# Side-chain preferences of a minibinder against the exodeoxyribonuclease 7 small subunit

A lone tryptophan stands out on the helical surface of the target, the exodeoxyribonuclease 7 small subunit from Nocardia farcinica. Around its broad indole ring, leucines and valines offer nonpolar surface, while several glutamates supply negative charge.

Target sequence: MADSDKDELAEIAGFGYERARDELVNVVKMLEQGGMDLDESLALWERGEALANRCEEHLAGARKRVEDALAGSESDES

Starting minibinder, 85 residues: PSPAEVRAAEAKGREAEAILYEFLRRNHRPTLEEVAAKAAEIIEKYKDEAPQEFIESGLRNAAIGRYKDRIRAIDTPDGRYLGQQ

The two are predicted to dock like this:
């Protein structure tokens, strides 16, 4: 029960951006289907938070890589 | 239940939705325990106003809205560039 939920949350730390984003969209679709009790909804909420945070981690890393590249290459043209 | 009673129950679900959504929006990283406690508080507030299933449906809708907002922000990291038009 709870152990299964914890394992799933730990796996998210290793997701790439596209997988984390797709899984977050899937969480929304599962919530929209309905037919789940409060406990199931809270579990999905917790998973959604982890997925969203993972996406934000990737976006922050991507911004830094772009900033570093621009800082290193901007002198080529201007 | 009559159509009018269903509509009234759905309205209570929407009230519950608004309360939880606002809580989630104001609390950047609420713990699962905090969310569960807030959900329980809302269910108790509405226990005599509508069947609990309508209230729980409203709570699910708040979570849905929360993550639709998160997805939109993720798809537009600066939000200001894409989400306003």
């Amino acid at each position: 029960m709870a152990d299964s939920d914890k394992d799933e949350l730990a796996e998210i730390a290793g997701f790439g951006y596209e997988r984390a984003r797709d899984e977050l969209v899937n969480v929304v679709k599962m919530l929209e289907q309905g037919g789940m009790d409060l406990d199931e909804s809270l579990a999905l909420w917790e998973r959604g938070e982890a997925l969203a945070n993972r996406c934000e981690e990737h976006l922050a890393g991507a911004r830094k890589r772009v900033e570093d590249a621009l800082a290193g290459s901007e002198s080529d043209e201007s | 239940p009559s159509p009018a009673e269903v509509r009234a129950a759905e309205a209570k679900g929407r009230e519950a939705e608004a309360i939880l959504y606002e809580f989630l929006r104001r609390n950047h990283r609420p713990t699962l325990e905090e969310v569960a406690a807030k959900a329980a508080e809302i269910i108790e507030k509405y226990k005599d106003e509508a069947p609990q299933e309508f209230i729980e449906s409203g709570l699910r809708n708040a979570a849905i809205g929360r993550y639709k907002d998160r997805i939109r922000a993720i798809d537009t990291p600066d939000g200001r560039y894409l989400g306003q038009q």

All structures and outcomes described here were computed, by predicting each complex and assessing its interface, and none was measured. Mutations always refer to the binder, and each mutant was built on the best design so far and compared with it.

(1) The first mutant combined T31L, I74W and P77Y. Binder loop residue T31 had grazed target W45, while in helix 3, I74 had rested against target Y17, C55 and L59, and the backbone of P77 had hydrogen-bonded to target R63. Owing to these mutations, the predicted complex strengthened greatly, and all were carried forward. W74 spread across target L24, A52, C55, E56 and L59, whereas Y77 made only glancing contact and binder L31 none that lasted. Broader burial by the indole may have helped, but its share could not be isolated.

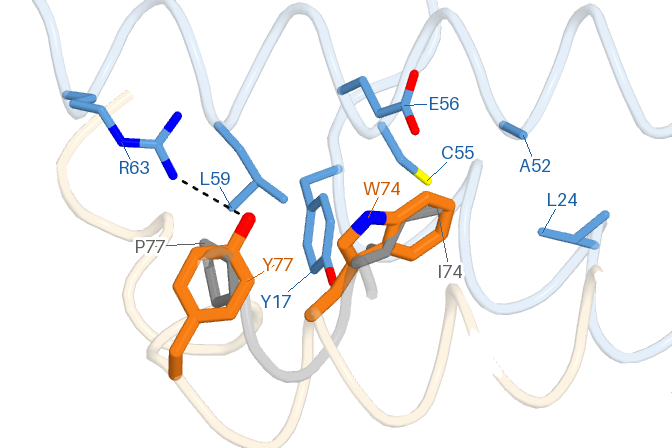
I74W and P77Y near target Y17, C55, L59 and R63, with old side chains in gray, new ones in orange and target residues in blue. The close-ups each come from a single predicted structure, whose polar contacts are dashed; a bond that most other predictions lack is treated as absent in the text.

(2) Next came P30V, Y67L, W74I and Q84N. In helix 3, Y67 had lain against target L24, V28, L31, W45 and G48 and hydrogen-bonded to the target backbone, and W74 had covered the patch around target C55. Loop residues P30 and Q84 had touched target W45 and, faintly, V66. In this variant, predicted recognition of the target was far better, making it the best design so far. L67 fitted among target V28, W45, G48 and E49, I74 met Y17, A52, C55 and L59, V30 stayed on W45, and N84 was free. Leucine may suit the hollow beside target W45 better than a bulky tyrosine, although no mutation was tested alone.

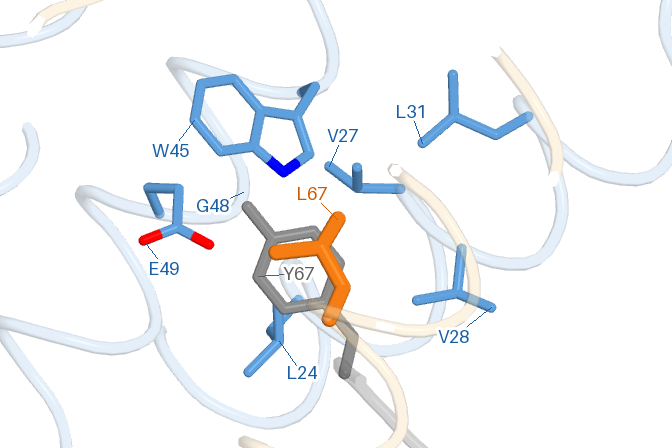
Y67L among target L24, V28, L31, W45, G48 and E49.

(3) A36Y in helix 2 joined R66N and Y77I in helix 3. A36 had skimmed target L42, R66 had formed a salt bridge with target E49, and Y77 had leaned on target L59. The variant brought neither gain nor loss in predicted binding and was set aside. Y36 reached target D39 and L42, N66 hydrogen-bonded to W45, and I77 remained on L59. The salt bridge was apparently either dispensable or compensated.

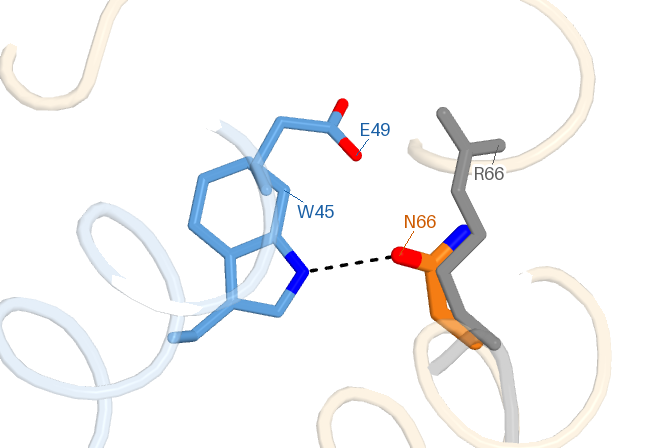
R66N beside target W45 and E49.

(4) This mutant carried L24M in helix 1 with E56Y, L59H and A63W in helix 3. Binder L24 and A63 had contacted target W45, and binder E56 and L59 had contacted target L38. With these mutations, the modelled complex weakened sharply, and they were discarded. No reliable binding arrangement emerged, so new contacts could not be assigned. A tryptophan in the space of an alanine may have crowded target W45, though disruption around target L38 was also plausible.

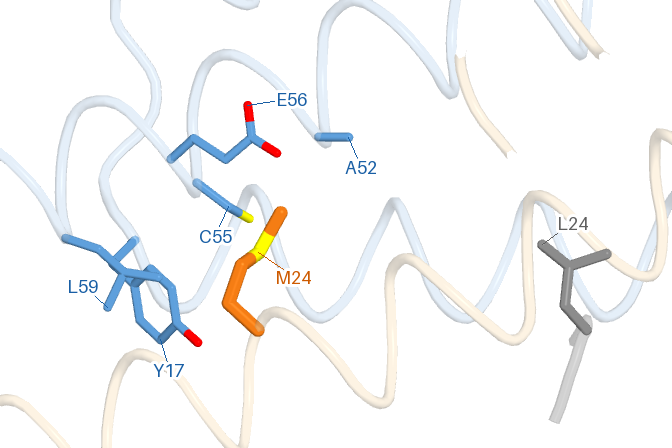
L24M, with the old binder laid onto the new pose and target Y17, A52, C55, E56 and L59 drawn.

(5) F54Y, D75E, Y77R and Y81L all lay in helix 3. D75 had paired with target R21, Y77 and Y81 had touched target L59 and R63 respectively, and F54 had lacked a regular partner. Predicted recognition was intact but no better, so the mutations were not kept. Y54 remained free, E75 lost the salt bridge, and R77 stayed on target L59 while approaching the like-charged R63. Nonpolar contact of L81 with target L59 and A62 may have offset these costs.

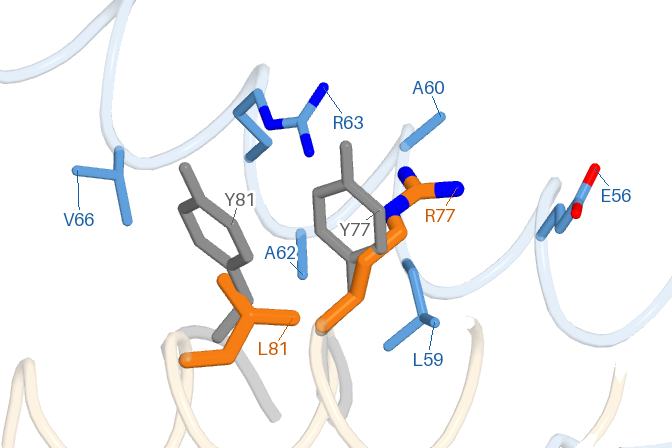
Y81L and Y77R near target L59, A62 and R63.

(6) R66E reversed the charge facing target E49, and L82I altered a helix 3 residue lying against target Y17, L59 and A62. The variant was expected to bind about as well as before and was not retained. E66 hydrogen-bonded to target W45 despite the nearby negative charge of E49, and I82 held only target L59. Tolerance of a charge reversal suggested that the salt bridge at binder position 66 mattered little.

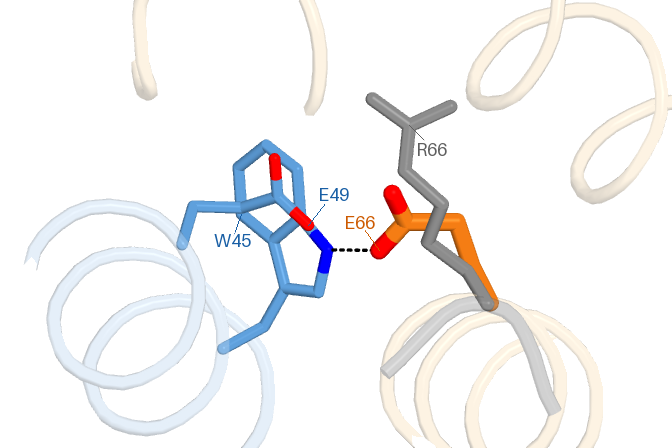
R66E beside target W45 and E49.

(7) E56Y, R70K and I71F followed, again in helix 3. Binder E56 had touched target L38, and I71 target L24 and V25. R70 had bridged target E49 and E56, hydrogen-bonded to N53 and lain over A52. These mutations left the predicted complex much weaker and were dropped. K70 kept target E49 and A52 but lost N53 and E56, F71 added target R21, and Y56 found no stable partner. Lysine cannot spread hydrogen bonds as arginine does, but either new aromatic ring could equally have caused the loss.

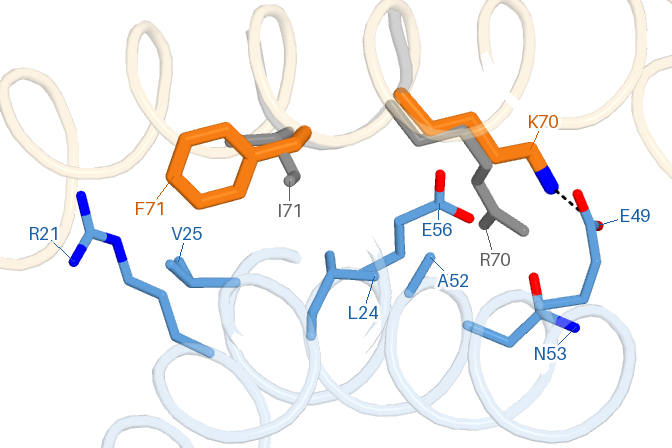
R70K and I71F with target R21, L24, V25, E49, N53 and E56.

(8) A39M in helix 2 accompanied L59M, D75W and Q85M. Binder L59 and, marginally, A39 had touched target L38, D75 had paired with target R21, and the terminal Q85 had been free. Predicted recognition was probably poorer, and the best design so far stood. M39 settled on target L38 and L42, but M59 only grazed L38, W75 only brushed R21 and V25, and M85 stayed free. The added packing perhaps failed to repay the loosened contacts at binder positions 59 and 75.

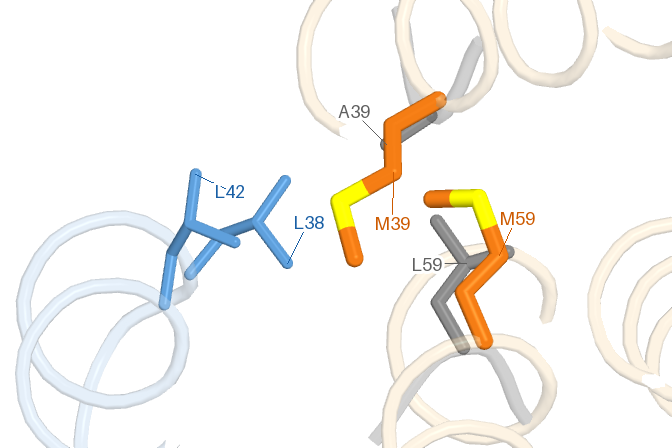
A39M and L59M beside target L38 and L42.

(9) V35M and A39V in helix 2 were combined with R60V and R66A in helix 3. V35 had met target W45, A39 had skimmed L38, R60 had hydrogen-bonded to target S41 and the M36 backbone, and R66 had paired with E49. The variant showed no gain or loss in computed binding and was left behind. Both arginines' polar contacts disappeared, while M35 and V39 reached target L42. Those polar contacts thus seemed replaceable, at least with extra nonpolar packing nearby.

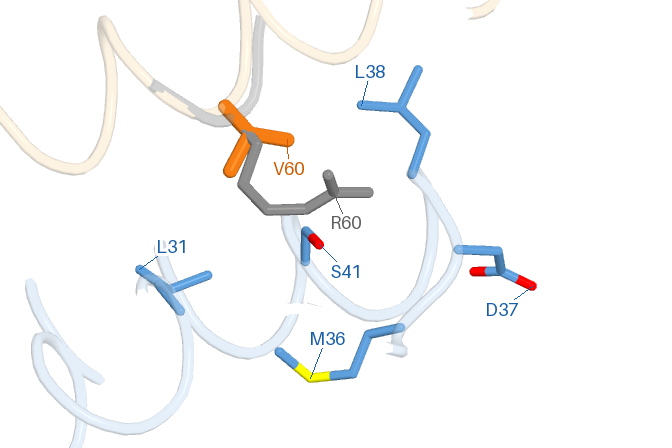
R60V near target L31, M36, L38 and S41.

(10) The next set was H28P, S57A, A63L and Y77P. Binder H28, in a loop, and S57, in helix 3, had made no lasting contact, whereas A63 had touched target W45 and Y77 target L59. With these mutations, the predicted complex held much as before, and none was adopted. L63 extended over target S41, L42 and W45, while P28, A57 and P77 had no regular partners. Fuller packing at position 63 may have been balanced by losses elsewhere, including the contact of Y77.

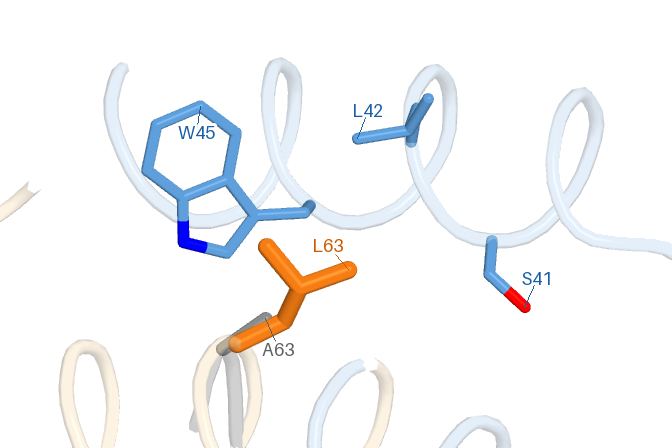
A63L against target S41, L42 and W45.

(11) A63L and Y77P were also tried with A8E, in helix 1. A8 had been clear of the interface, with A63 on target W45 and Y77 on target L59. Modelled recognition was essentially unchanged, and the variant was not kept. L63 again covered target S41, L42 and W45, P77 grazed R63, and E8 stayed free. The similar result suggested that the shared pair of mutations was roughly neutral.

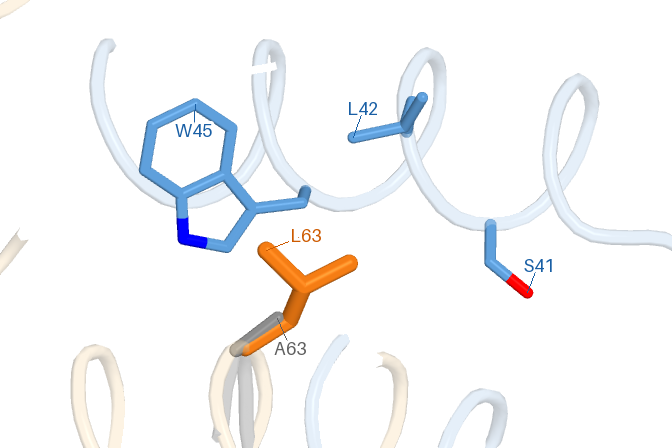
A63L with target S41, L42 and W45.

(12) R60V, R66Y, R70Y and D78Y replaced charged residues along helix 3. R60 had engaged target M36 and S41, R66 target E49, R70 the cluster of target E49, N53 and E56, and D78 target Y17. The variant was dropped, as it was predicted to bind far worse. Its placement on the target was too uncertain to read contacts from. Since mutant 9 had tolerated losing R60 and R66, suspicion fell on the loss of R70 or D78, or on the combined bulk of the tyrosines.

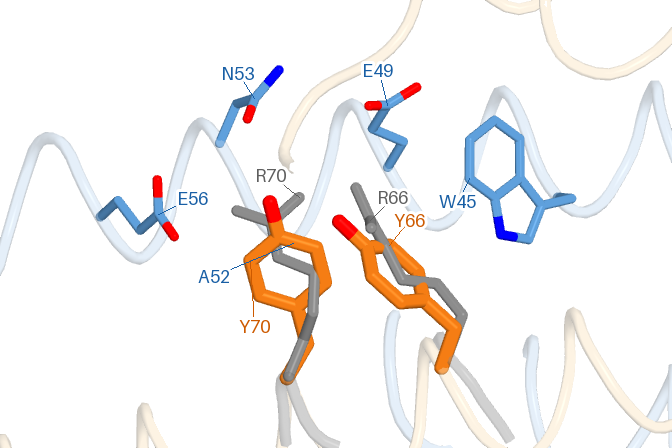
R70Y and R66Y with target W45, E49, A52, N53 and E56.

(13) A36F, R60M and Q85H came next. A36 had lightly touched target L42, R60 had hydrogen-bonded to target M36 and S41, and Q85 had been free. Owing to these mutations, the predicted complex weakened severely, and they were rejected. Again the binder could not be placed with confidence. The contacts offered no explanation, as tyrosine at position 36 and valine at position 60 had each been tolerated in other combinations.

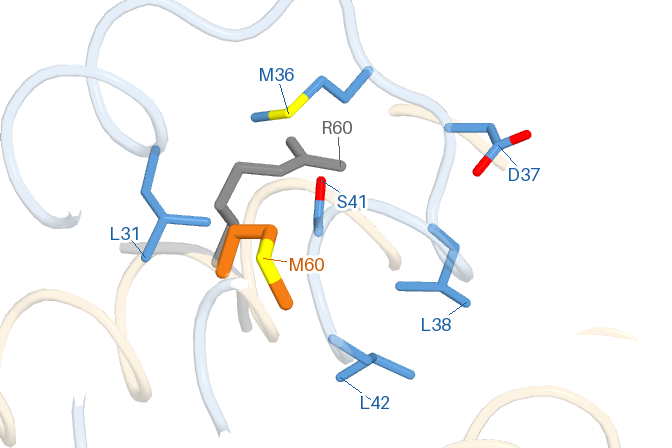
R60M with target L31, M36, L38, S41 and L42.

(14) L31T and N84G changed binder loop residues without regular partners, while D75E altered the partner of target R21, and L82E a residue resting on target Y17, L59 and A62. Predicted recognition remained about the same, and the variant was set aside. None of the new side chains held a steady contact. However, binder D78 now paired with target R21 and binder Y81 reached target A62, so neighbours may have covered for the losses.

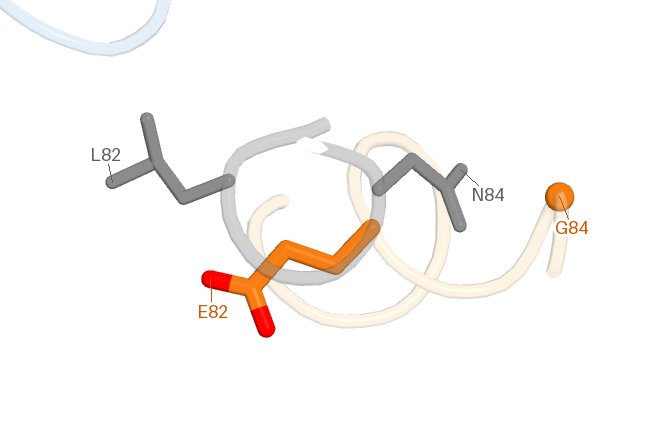
L82E and N84G, with the old binder laid onto the new pose and no target residue close enough to be drawn.

(15) R66Y, D75Q and D78F replaced residues that had formed salt bridges with target E49 and R21 and a hydrogen bond with target Y17, respectively. The variant was expected to bind slightly worse and was dropped. Y66 lay on target W45 and hydrogen-bonded to E49, F78 rested on target Y17 and L59, and Q75 was unengaged. Removing the acids at both 75 and 78 may have left target R21 without a countercharge.

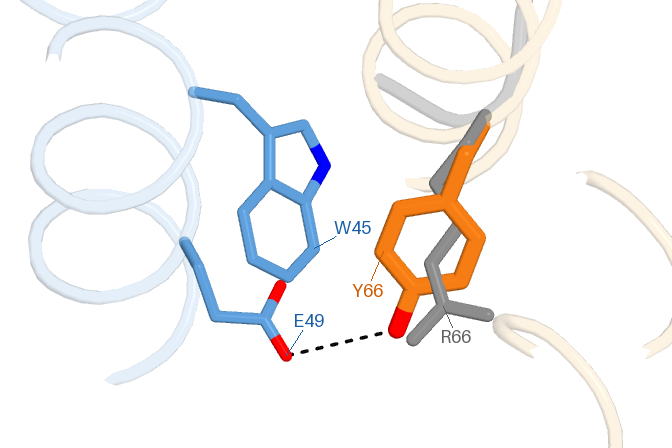
R66Y beside target W45 and E49.

(16) L24M, A63L, R70K and D78L were made together. Binder L24 and A63 had touched target W45, R70 had linked target E49, N53 and E56, and D78 had hydrogen-bonded to target Y17. With these mutations, the computed complex stayed about as strong, and they were not retained. M24 kept target W45, L63 added S41 and L42, L78 moved to target L59, and K70 held only E49 and A52. Lysine was therefore acceptable here, either because other contacts compensated or because the aromatic mutations had driven the loss in mutant 7.

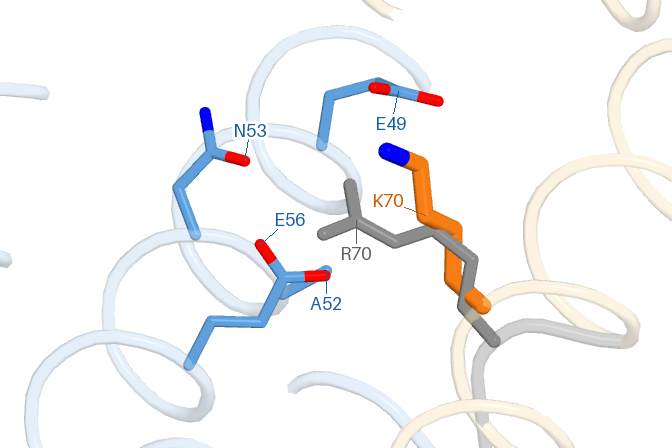
R70K facing target E49, A52, N53 and E56.

(17) L32K and A39I in helix 2 joined R70F and Y81E. L32 had lain on target L42 and E46, A39 had grazed L38, R70 had bridged target E49 and E56, and Y81 had touched R63. In this variant, predicted recognition was far poorer, and it was discarded. K32 gained a salt bridge with target E46 and I39 met L38 and L42, but E81 lost contact and F70 merely rested on target A52 and E56. An uncharged ring facing the target's glutamates was a likely, though not isolated, cause.

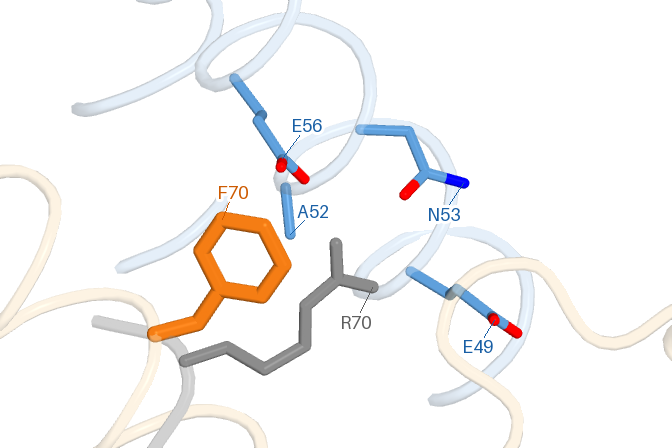
R70F facing target E49, A52, N53 and E56.

(18) L24M and A36E changed binder residues that had touched target W45 and, marginally, L42. The variant offered no predicted gain or loss in binding and was not kept. M24 and E36 reproduced those contacts, suggesting that methionine could stand in for leucine and that position 36 was peripheral enough to accept a charge.

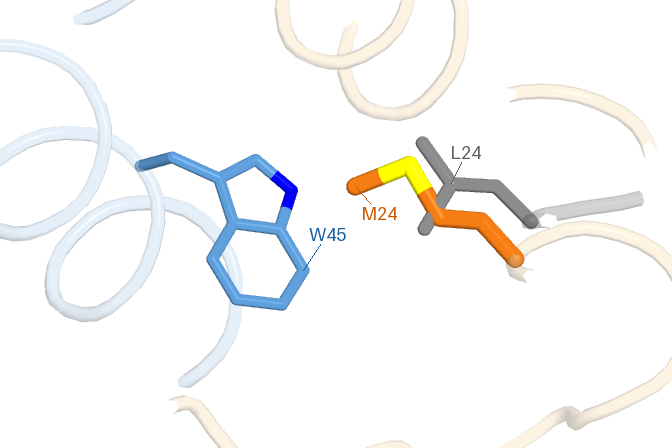
L24M beside target W45.

(19) A63L was paired with Y77E, at positions that had contacted target W45 and L59. Owing to these mutations, the predicted complex strengthened slightly, and both were kept. L63 covered target S41, L42 and W45, while E77 preserved contact with target L59. Fuller packing probably helped, and glutamate may suit the vicinity of target R63, although no salt bridge appeared. Because earlier mutants containing A63L had been neutral, the gain could be assigned only to the pair.

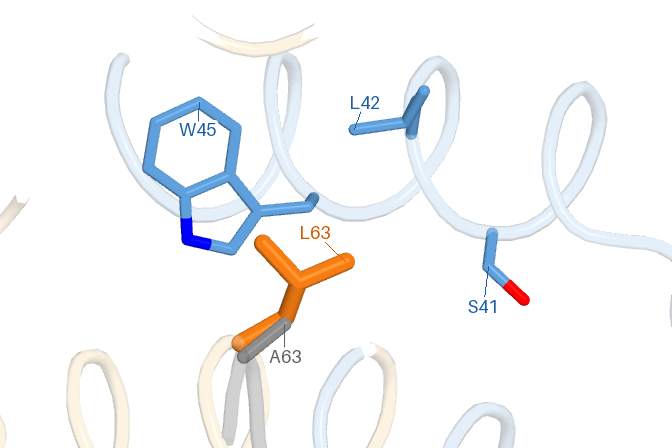
A63L against target S41, L42 and W45.

Mutant 19 was the best design overall, with a confidently modelled interface and far better predicted binding than the start. It differed from the start by P30V, T31L, A63L, Y67L, P77E and Q84N.

Final sequence: PSPAEVRAAEAKGREAEAILYEFLRRNHRVLLEEVAAKAAEIIEKYKDEAPQEFIESGLRNALIGRLKDRIRAIDTEDGRYLGNQ

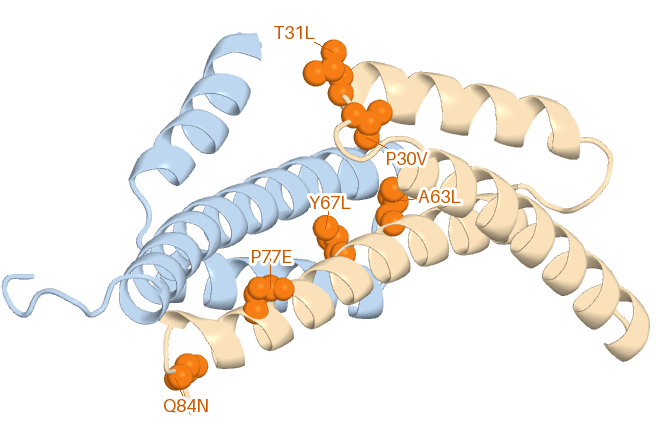
The whole final complex, with the target in pale blue, the binder in pale orange and side chains that differ from the start as orange spheres.

Taken together, the predictions favored a binder that laid an aliphatic face of helix 3 along the target. Leucines at binder positions 63 and 67 flanked target W45, supported by binder L24 and V35, while isoleucines at 64, 71 and 74 covered the surface running from target L31 through V25 to Y17. Positive charge was favored at binder position 70, where arginine reached target E49, N53 and E56 more fully than lysine. Binder K68 paired with target E32 but was never varied, and an acid at 75 or 78 seemed worth keeping near target R21. Binder positions 66, 77 and 82 accepted varied chemistry.

The predictions disfavored combinations that put aromatic residues at binder positions 56, 63, 70 or 71, as well as the one joining A36F and R60M, although none of these mutations was tested alone. In general, they favored moderately sized nonpolar side chains at the centre of the interface, bordered by charges complementary to those of the target.